# Side-chain changes in a nanobody designed against a Chloroflexota monooxygenase

The target is an antibiotic biosynthesis monooxygenase from Chloroflexota.

Target sequence: MEVVMYIFQVHHYIKPESVEAYKSATLENALKTRLEPGVLRFEFFQDTADPTHFSLFEVYADMAARDAHLETEHFLKWKDVYLATQARKGEGHEFIAIYPEEGEWKKV

Starting nanobody, numbered sequentially along the chain: QLQLVESGGGLVQAGGSMRLSCAASGTISSMIIGWHRQAPGKQRELVAKIGSKVTVYDDSVKGRFTISRDNTKNTVYLQMNSLKVEDTAVYYCAAEVFGPREDEYWGQGTQVTVSS

Structure prediction before any mutation:
């Protein structure tokens, strides 16, 4: 049994007229997502130079926790809002933990 | 590796109907799935996208085309009605995943030819 933390950063690009709807839905999703047992981080940012550009930083205890998140009602509701509000597809990147090391991450 | 396979294309007369299918090799319930098309000499353009309950259509097909999904069969459909000669194109299925890096997987395409 090997537990491998899943670290993901994503960038979203939102239609100017949909920024408030996207922010509201993403905040609601974030608040519920942080209550999920295997979610160590779920952080939501807006670019100071471009108010239509957002990023999320997501850390899951393992891939099973990430898979469980994708099945939640709050994620599926958010997904439809994101589809309606995106200006173009997002971008994402996976990471491995250098500091803090994987074993040192605690749920916030 | 998610694999997408389009089917259902072919030759149809203007005013006719055709249904395209996009079969996925794995679970697609968490993904946004879309249909795109590319006419000869033109850039690929979005036709329709579907999330869990929400659908988005290009203005040129709105009211004529319907996207739907059957998650139990891992399949997305494009019902095309009132077809026009200008709908002639290769139609591609694409999946927008909520994951690592590649935000799209693409099928090989299926040809739709609308004759007058």
């Amino acid at each position: 049994m090997e537990v491998v933390m899943y670290i993901f950063q994503v960038h979203h690009y939102i239609k100017p007229e949909s920024v408030e709807a996207y922010k509201s839905a993403t905040l609601e999703n974030a608040l519920k997502t942080r209550l999920e047992p295997g979610v160590l981080r779920f952080e939501f940012f807006q670019d100071t130079a471009d108010p239509t550009h957002f990023s999320l930083f997501e850390v899951y205890a393992d891939m099973a926790a990430r898979d469980a998140h994708l099945e939640t009602e709050h994620f599926l509701k958010w997904k439809d809002v994101y589809l309606a509000t995106q200006a173009r597809k997002g971008e994402g990147h996976e990471f491995i933990a250098i500091y803090p090391e994987e074993g040192e991450w605690k749920k916030v | 590796q998610l694999q997408l396979v389009e089917s259902g294309g072919g030759l149809v007369q203007a005013g006719g109907s055709m249904r395209l299918s996009c079969a996925a090799s794995g679970t697609i319930s968490s993904m946004i799935i879309g249909w795109h098309r590319q006419a000869p000499g033109k850039q690929r353009e979005l036709v329709a996208k579907i999330g869990s309950k929400v659908t988005v259509y290009d203005d040129s097909v709105k009211g004529r085309f319907t996207i739907s999904r059957d998650n139990t069969k891992n399949t997305v459909y494009l019902q095309m009605n009132s077809l026009k000669v200008e709908d002639t194109a290769v139609y591609y299925c694409a999946a927008e995943v909520f994951g690592p890096r590649e935000d799209e997987y693409w099928g090989q395409g299926t040809q739709v030819t609308v004759s007058s």

All structures and binding effects here are computed predictions, not measurements.

1. G99→W, in the binder's CDR3 loop, is predicted to be deleterious relative to the starting design. The glycine only grazes target Y6, F8 and R66, and with tryptophan the binder has no reliable modelled placement. A large, rigid ring may be hard to fit here, and G99 stays.

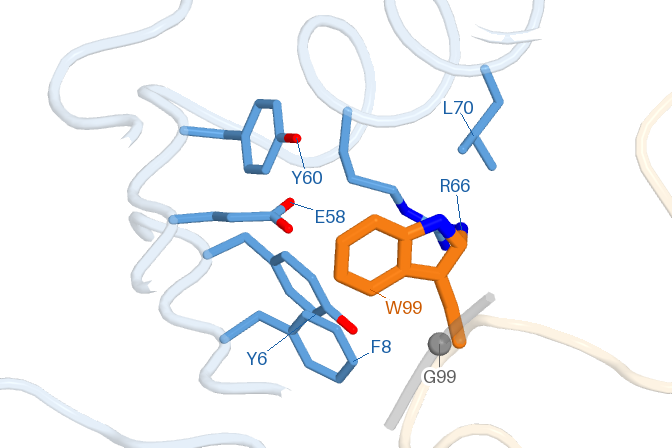
G99→W near target Y6, F8 and R66, with the old residue in gray, the new side chain in orange and target residues in blue. Here and below, any dashes link polar atoms that lie close in one sampled model; a bond that most other predictions lack is treated as absent in the text.

2. With K53→H in CDR2, predicted affinity decreases. The lysine has a backbone hydrogen bond with target D80, while the variant's binding mode is uncertain. Histidine could in principle make the same bond, so the contacts do not explain the loss.

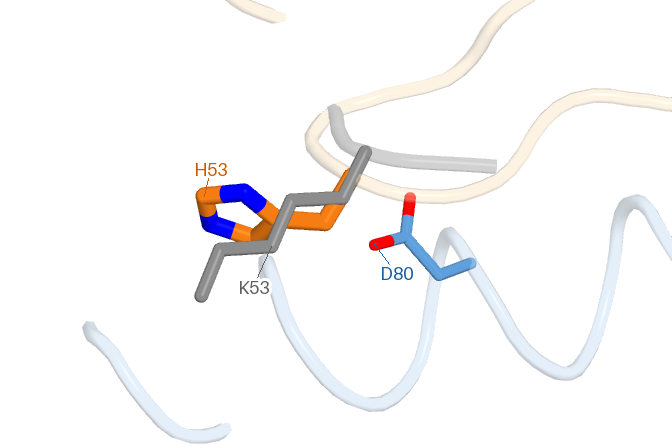
K53→H beside target D80.

3. S29→R, in CDR1, is predicted to be strongly beneficial. Arginine keeps serine's backbone hydrogen bond to target K79 and adds salt bridges to target E71 and E73, so a long, positive side chain appears to suit this acidic patch. In CDR3, binder P100 gains packing against target F8, and binder E102 picks up target K89 and G90. This becomes the best design so far.

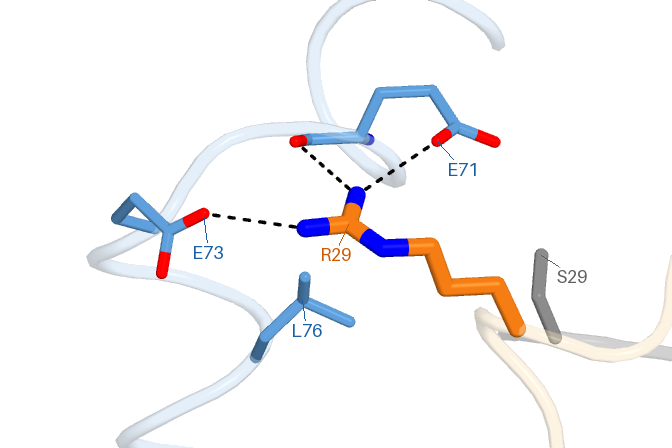
S29→R with target E71, E73 and L76.

4. Making R29→E and I32→V together in CDR1 gives much lower predicted affinity, and no convincing complex forms in the model. Glutamate would put a negative charge by target E71 and E73, while valine shortens a side chain that rests on target K79 and L83. Either change could be responsible, and neither is kept.

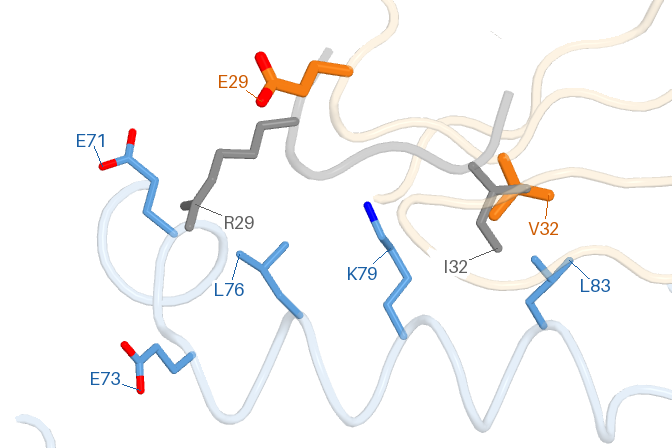
R29→E and I32→V with target E71, E73, K79 and L83.

5. M31→A, also in CDR1, is predicted to stabilize the complex. Both residues make a backbone hydrogen bond to target K79, so methionine's long side chain seems dispensable. The contacts do not account for the gain, since binder P100 loses its packing on target Y6 and binder R101 its salt bridge to target E94. A31 joins R29 in the best design so far.

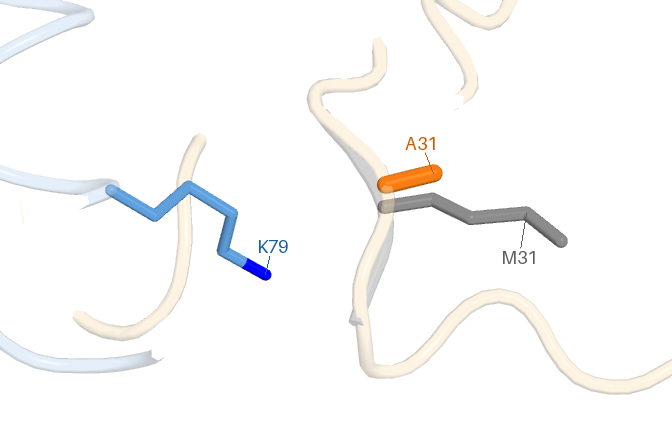
M31→A next to target K79.

6. For S52→Y in CDR2, the predicted effect is strongly negative. Tyrosine keeps the backbone hydrogen bond to target D80, lies against target E73 and L76, and hydrogen-bonds to E73. However, serine's hydrogen bond to target K79 disappears, as does the packing of binder P100 on target F8. A small hydroxyl placed at K79 seems to be worth more than the ring's new contacts.

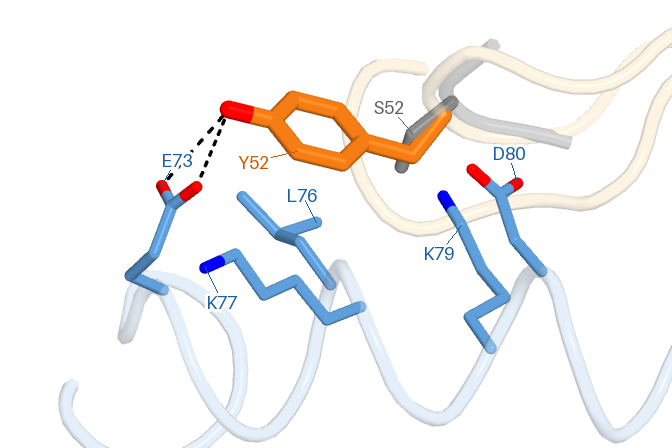
S52→Y among target E73, L76, K79 and D80.

7. G51→E, the neighboring CDR2 position, is predicted to destabilize the complex severely. Glycine sits just within reach of target K79, D80 and L83, and the glutamate variant cannot be placed with confidence. The added side chain probably crowds this target helix, and its charge may also repel D80.

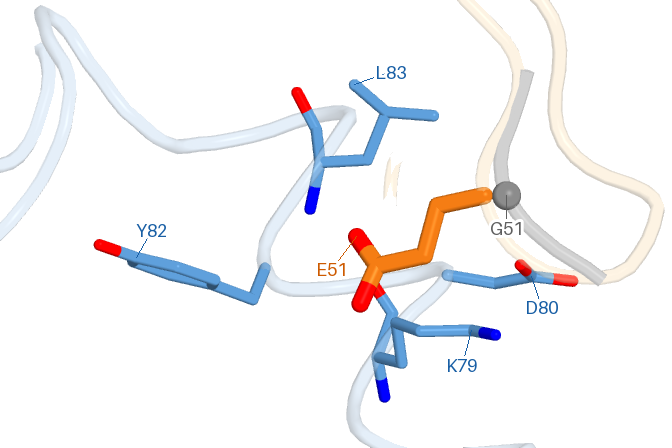
G51→E laid onto the earlier design's pose, with target K79, D80, Y82 and L83.

8. Predicted affinity decreases sharply with E96→V in CDR3. Glutamate lies against target K89, whereas the valine variant has no well-defined binding mode. A short, branched hydrophobic group is plausibly a poor substitute for a flexible, acidic one beside a lysine.

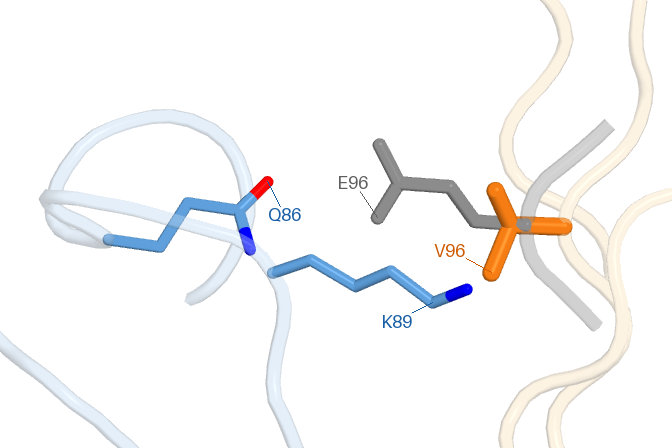
E96→V near target Q86 and K89.

9. G51→M is predicted to be strongly deleterious. Where glycine makes only glancing contact, methionine packs against target L76, K79, D80 and L83, and binder V54 and F98 gain packing too. But binder R29, A31 and S52 all lose their hydrogen bonds to target K79. Together with G51→E, this suggests that glycine leaves the room CDR1 and CDR2 need to close around that lysine.

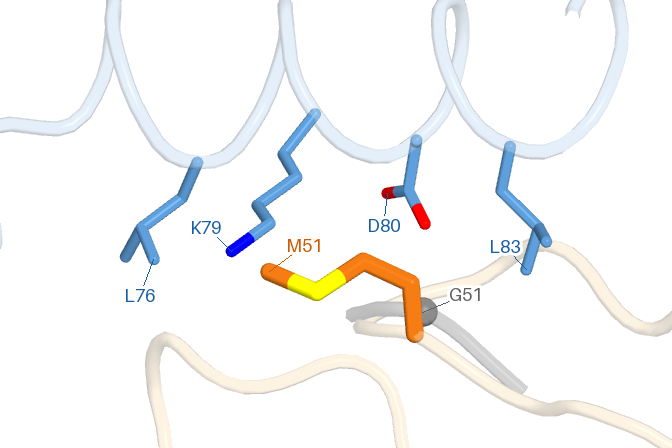
G51→M with target L76, K79, D80 and L83.

10. With E104→Y in CDR3, predicted affinity is lower. Both side chains lean on target K89, but the variant loses the backbone hydrogen bond between binder E102 and that lysine. Removing a negative charge beside K89 may contribute as well.

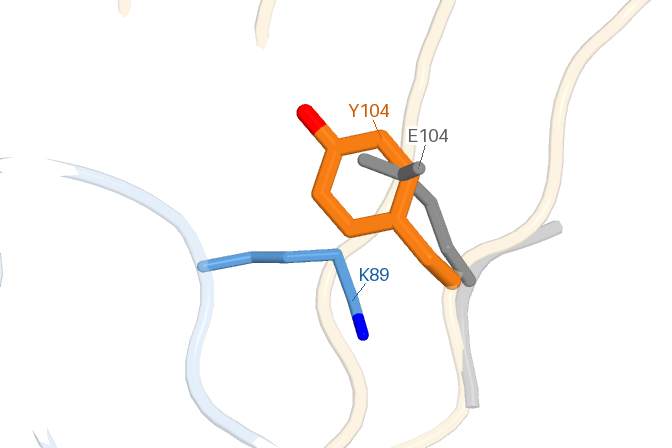
E104→Y beside target K89.

11. A31→E has a large negative predicted effect. The backbone hydrogen bond from this position to target K79 survives, but the bond from binder S52 to K79 is lost. Since alanine outranks both methionine and glutamate, a small residue here may best preserve the arrangement around the lysine.

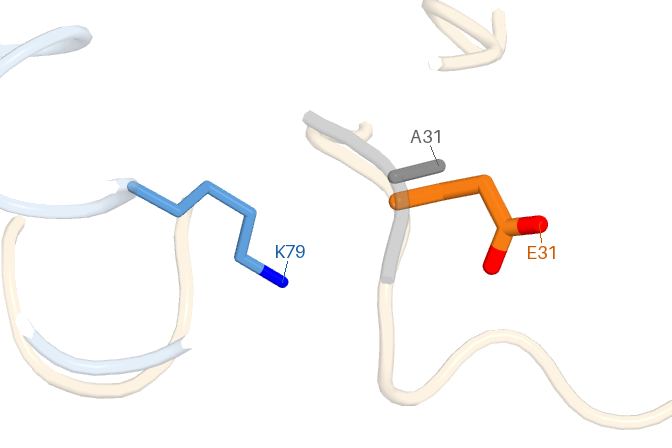
A31→E next to target K79.

12. R101→N, in CDR3, is predicted to destabilize the complex. In the best design so far, arginine only brushes target G92, and asparagine makes similarly faint contact with target F8, G92 and H93. These contacts offer no clear reason for the decline.

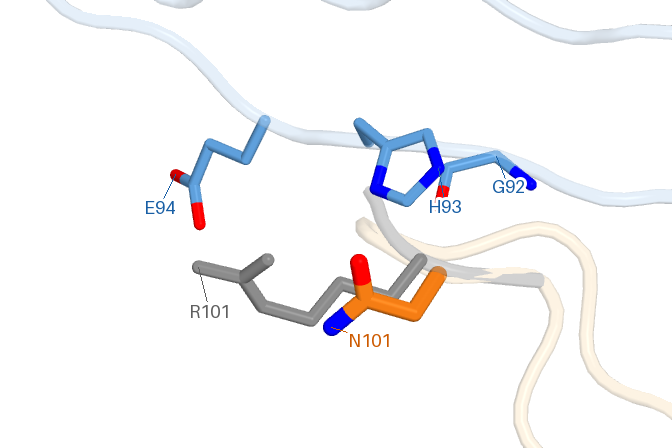
R101→N by target G92, H93 and E94.

13. After K49→I in CDR2, predicted affinity is much lower. Lysine lies against target L83 and hydrogen-bonds to target Q86, while the isoleucine variant finds no dependable pose. Isoleucine is hydrophobic enough for L83 but lacks lysine's reach and polar tip, which may be what this position needs.

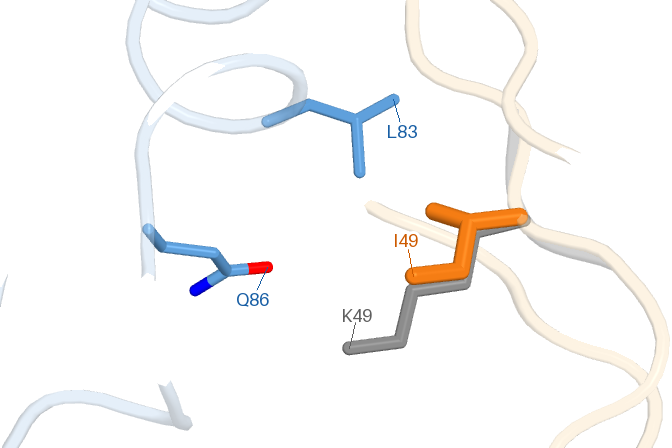
K49→I laid onto the earlier design's pose, with target L83 and Q86.

14. V56→L, in CDR2, is predicted to be neutral. Either side chain packs against target L83, which suggests some latitude in size. Binder K49 loses its hydrogen bond to target Q86, and binder P100 its packing on target F8 and backbone bond with target H93, at no evident net cost. The best design so far keeps V56.

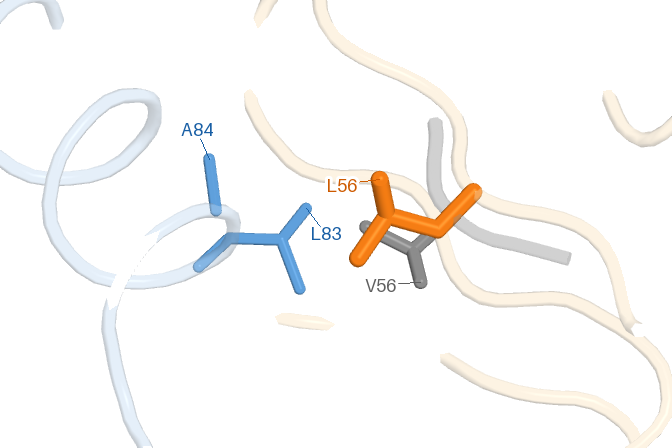
V56→L beside target L83 and A84.

15. When V54→Y in CDR2 is paired with G99→K in CDR3, predicted affinity increases. Tyrosine retains valine's backbone hydrogen bond and packing with target D80, and extends across target L83 and A84, a hydrophobic surface that should suit a ring. K99 has no persistent target contact, whereas glycine grazed target R66. Elsewhere, binder D103 gains a salt bridge to target K89, and binder P100 trades its backbone bond with target H93 for packing on G92 and H93. Binder K49 loses its bond to target Q86, and binder E96 its packing on K89. The gain cannot be assigned to either change alone, and both enter the best design so far.

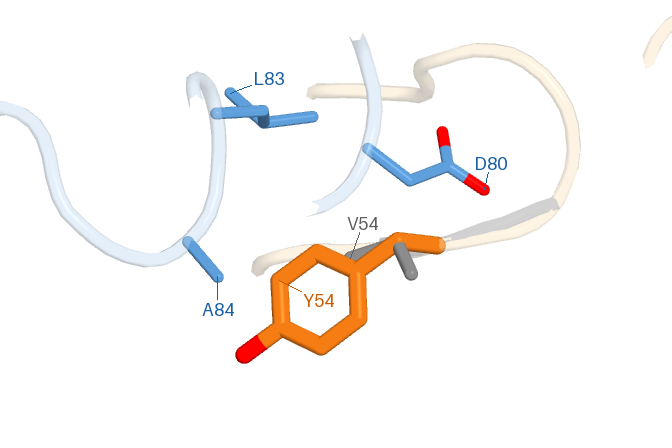
V54→Y with target D80, L83 and A84.

16. The combination of I32→T in CDR1 and P100→I in CDR3 is predicted to be highly deleterious, leaving the binder's placement unresolved. Threonine puts a smaller, polar group where isoleucine meets target K79 and L83. Replacing proline removes a rigid ring seated on target F8, G92, H93 and E94. Both are plausible causes, and this variant cannot separate them.

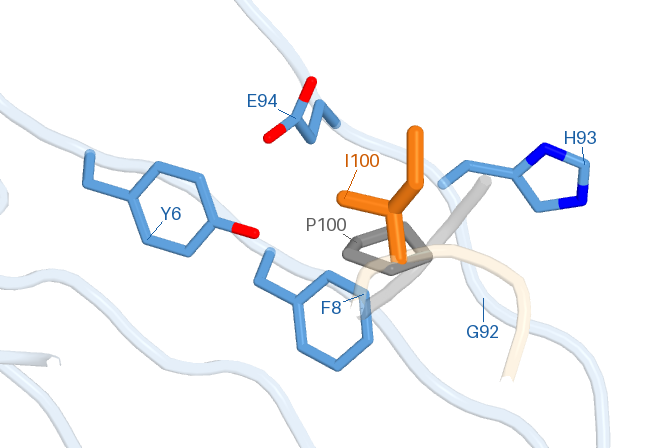
P100→I among target F8, G92, H93 and E94.

17. The predicted effect of Y54→A is negative. Alanine keeps the backbone hydrogen bond and packing with target D80 but no longer reaches target L83 or A84. A new salt bridge from binder K99 to target D67 does not make up the difference. This supports a contribution from the tyrosine ring, and Y54 stays.

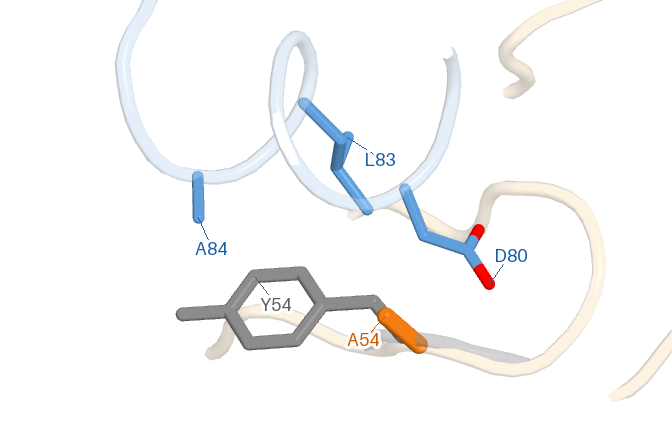
Y54→A with target D80, L83 and A84.

18. I32→E is predicted to destabilize the complex greatly. Isoleucine nestles against target K79 and L83, and with glutamate no credible pose emerges. Although an acid might seem a natural partner for K79, this position probably needs a hydrophobic group against the leucine and the lysine's carbon chain.

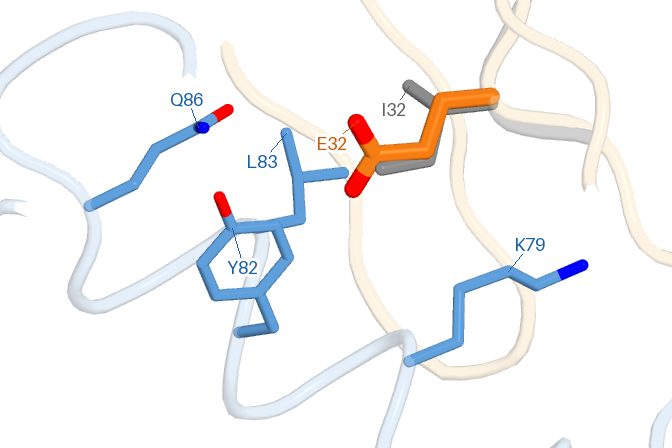
I32→E laid onto the earlier design's pose, with target K79, Y82, L83 and Q86.

The best design overall is variant 15, which carries S29→R, M31→A, V54→Y and G99→K. Its predicted affinity is much higher than that of the starting design, and its interface is modelled with confidence.

Final sequence: QLQLVESGGGLVQAGGSMRLSCAASGTIRSAIIGWHRQAPGKQRELVAKIGSKYTVYDDSVKGRFTISRDNTKNTVYLQMNSLKVEDTAVYYCAAEVFKPREDEYWGQGTQVTVSS

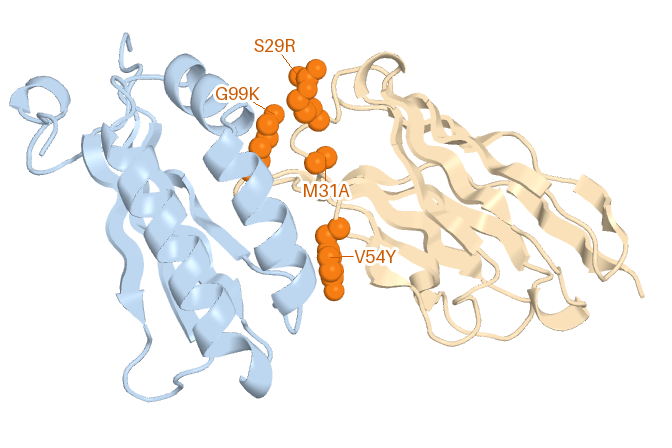
The whole final complex, with the target in pale blue, the binder in pale orange and the side chains that differ from the start as orange spheres.

The predictions favor a binder built around the target helix bearing K79, D80 and L83. Binder residues 29 to 31 make backbone hydrogen bonds with K79, residues 52 to 54 do so with D80, and S52 also bonds to K79. Small residues at binder positions 31, 51 and 52 appear to protect this network. Around it, the favored binder side chains are a positive R29 facing target E71, hydrophobic I32 and V56 (or L56) on target L83, a long K49 on the same leucine, and an aromatic Y54 across target L83 and A84.

In CDR3, binder F98 sits against target F75, W78, K79 and Y82, and binder P100 against target F8 and G92 to E94, although F98 is never varied and P100 never alone. Near target K89, the predictions favor keeping the binder's acidic E96 and E104, while its D103 supplies a salt bridge. They disfavor tryptophan at binder position 99, glutamate at 32, isoleucine at 49 and bulk at 31, 51 or 52. In these models, extra packing does not pay when it costs the hydrogen bonds to target K79.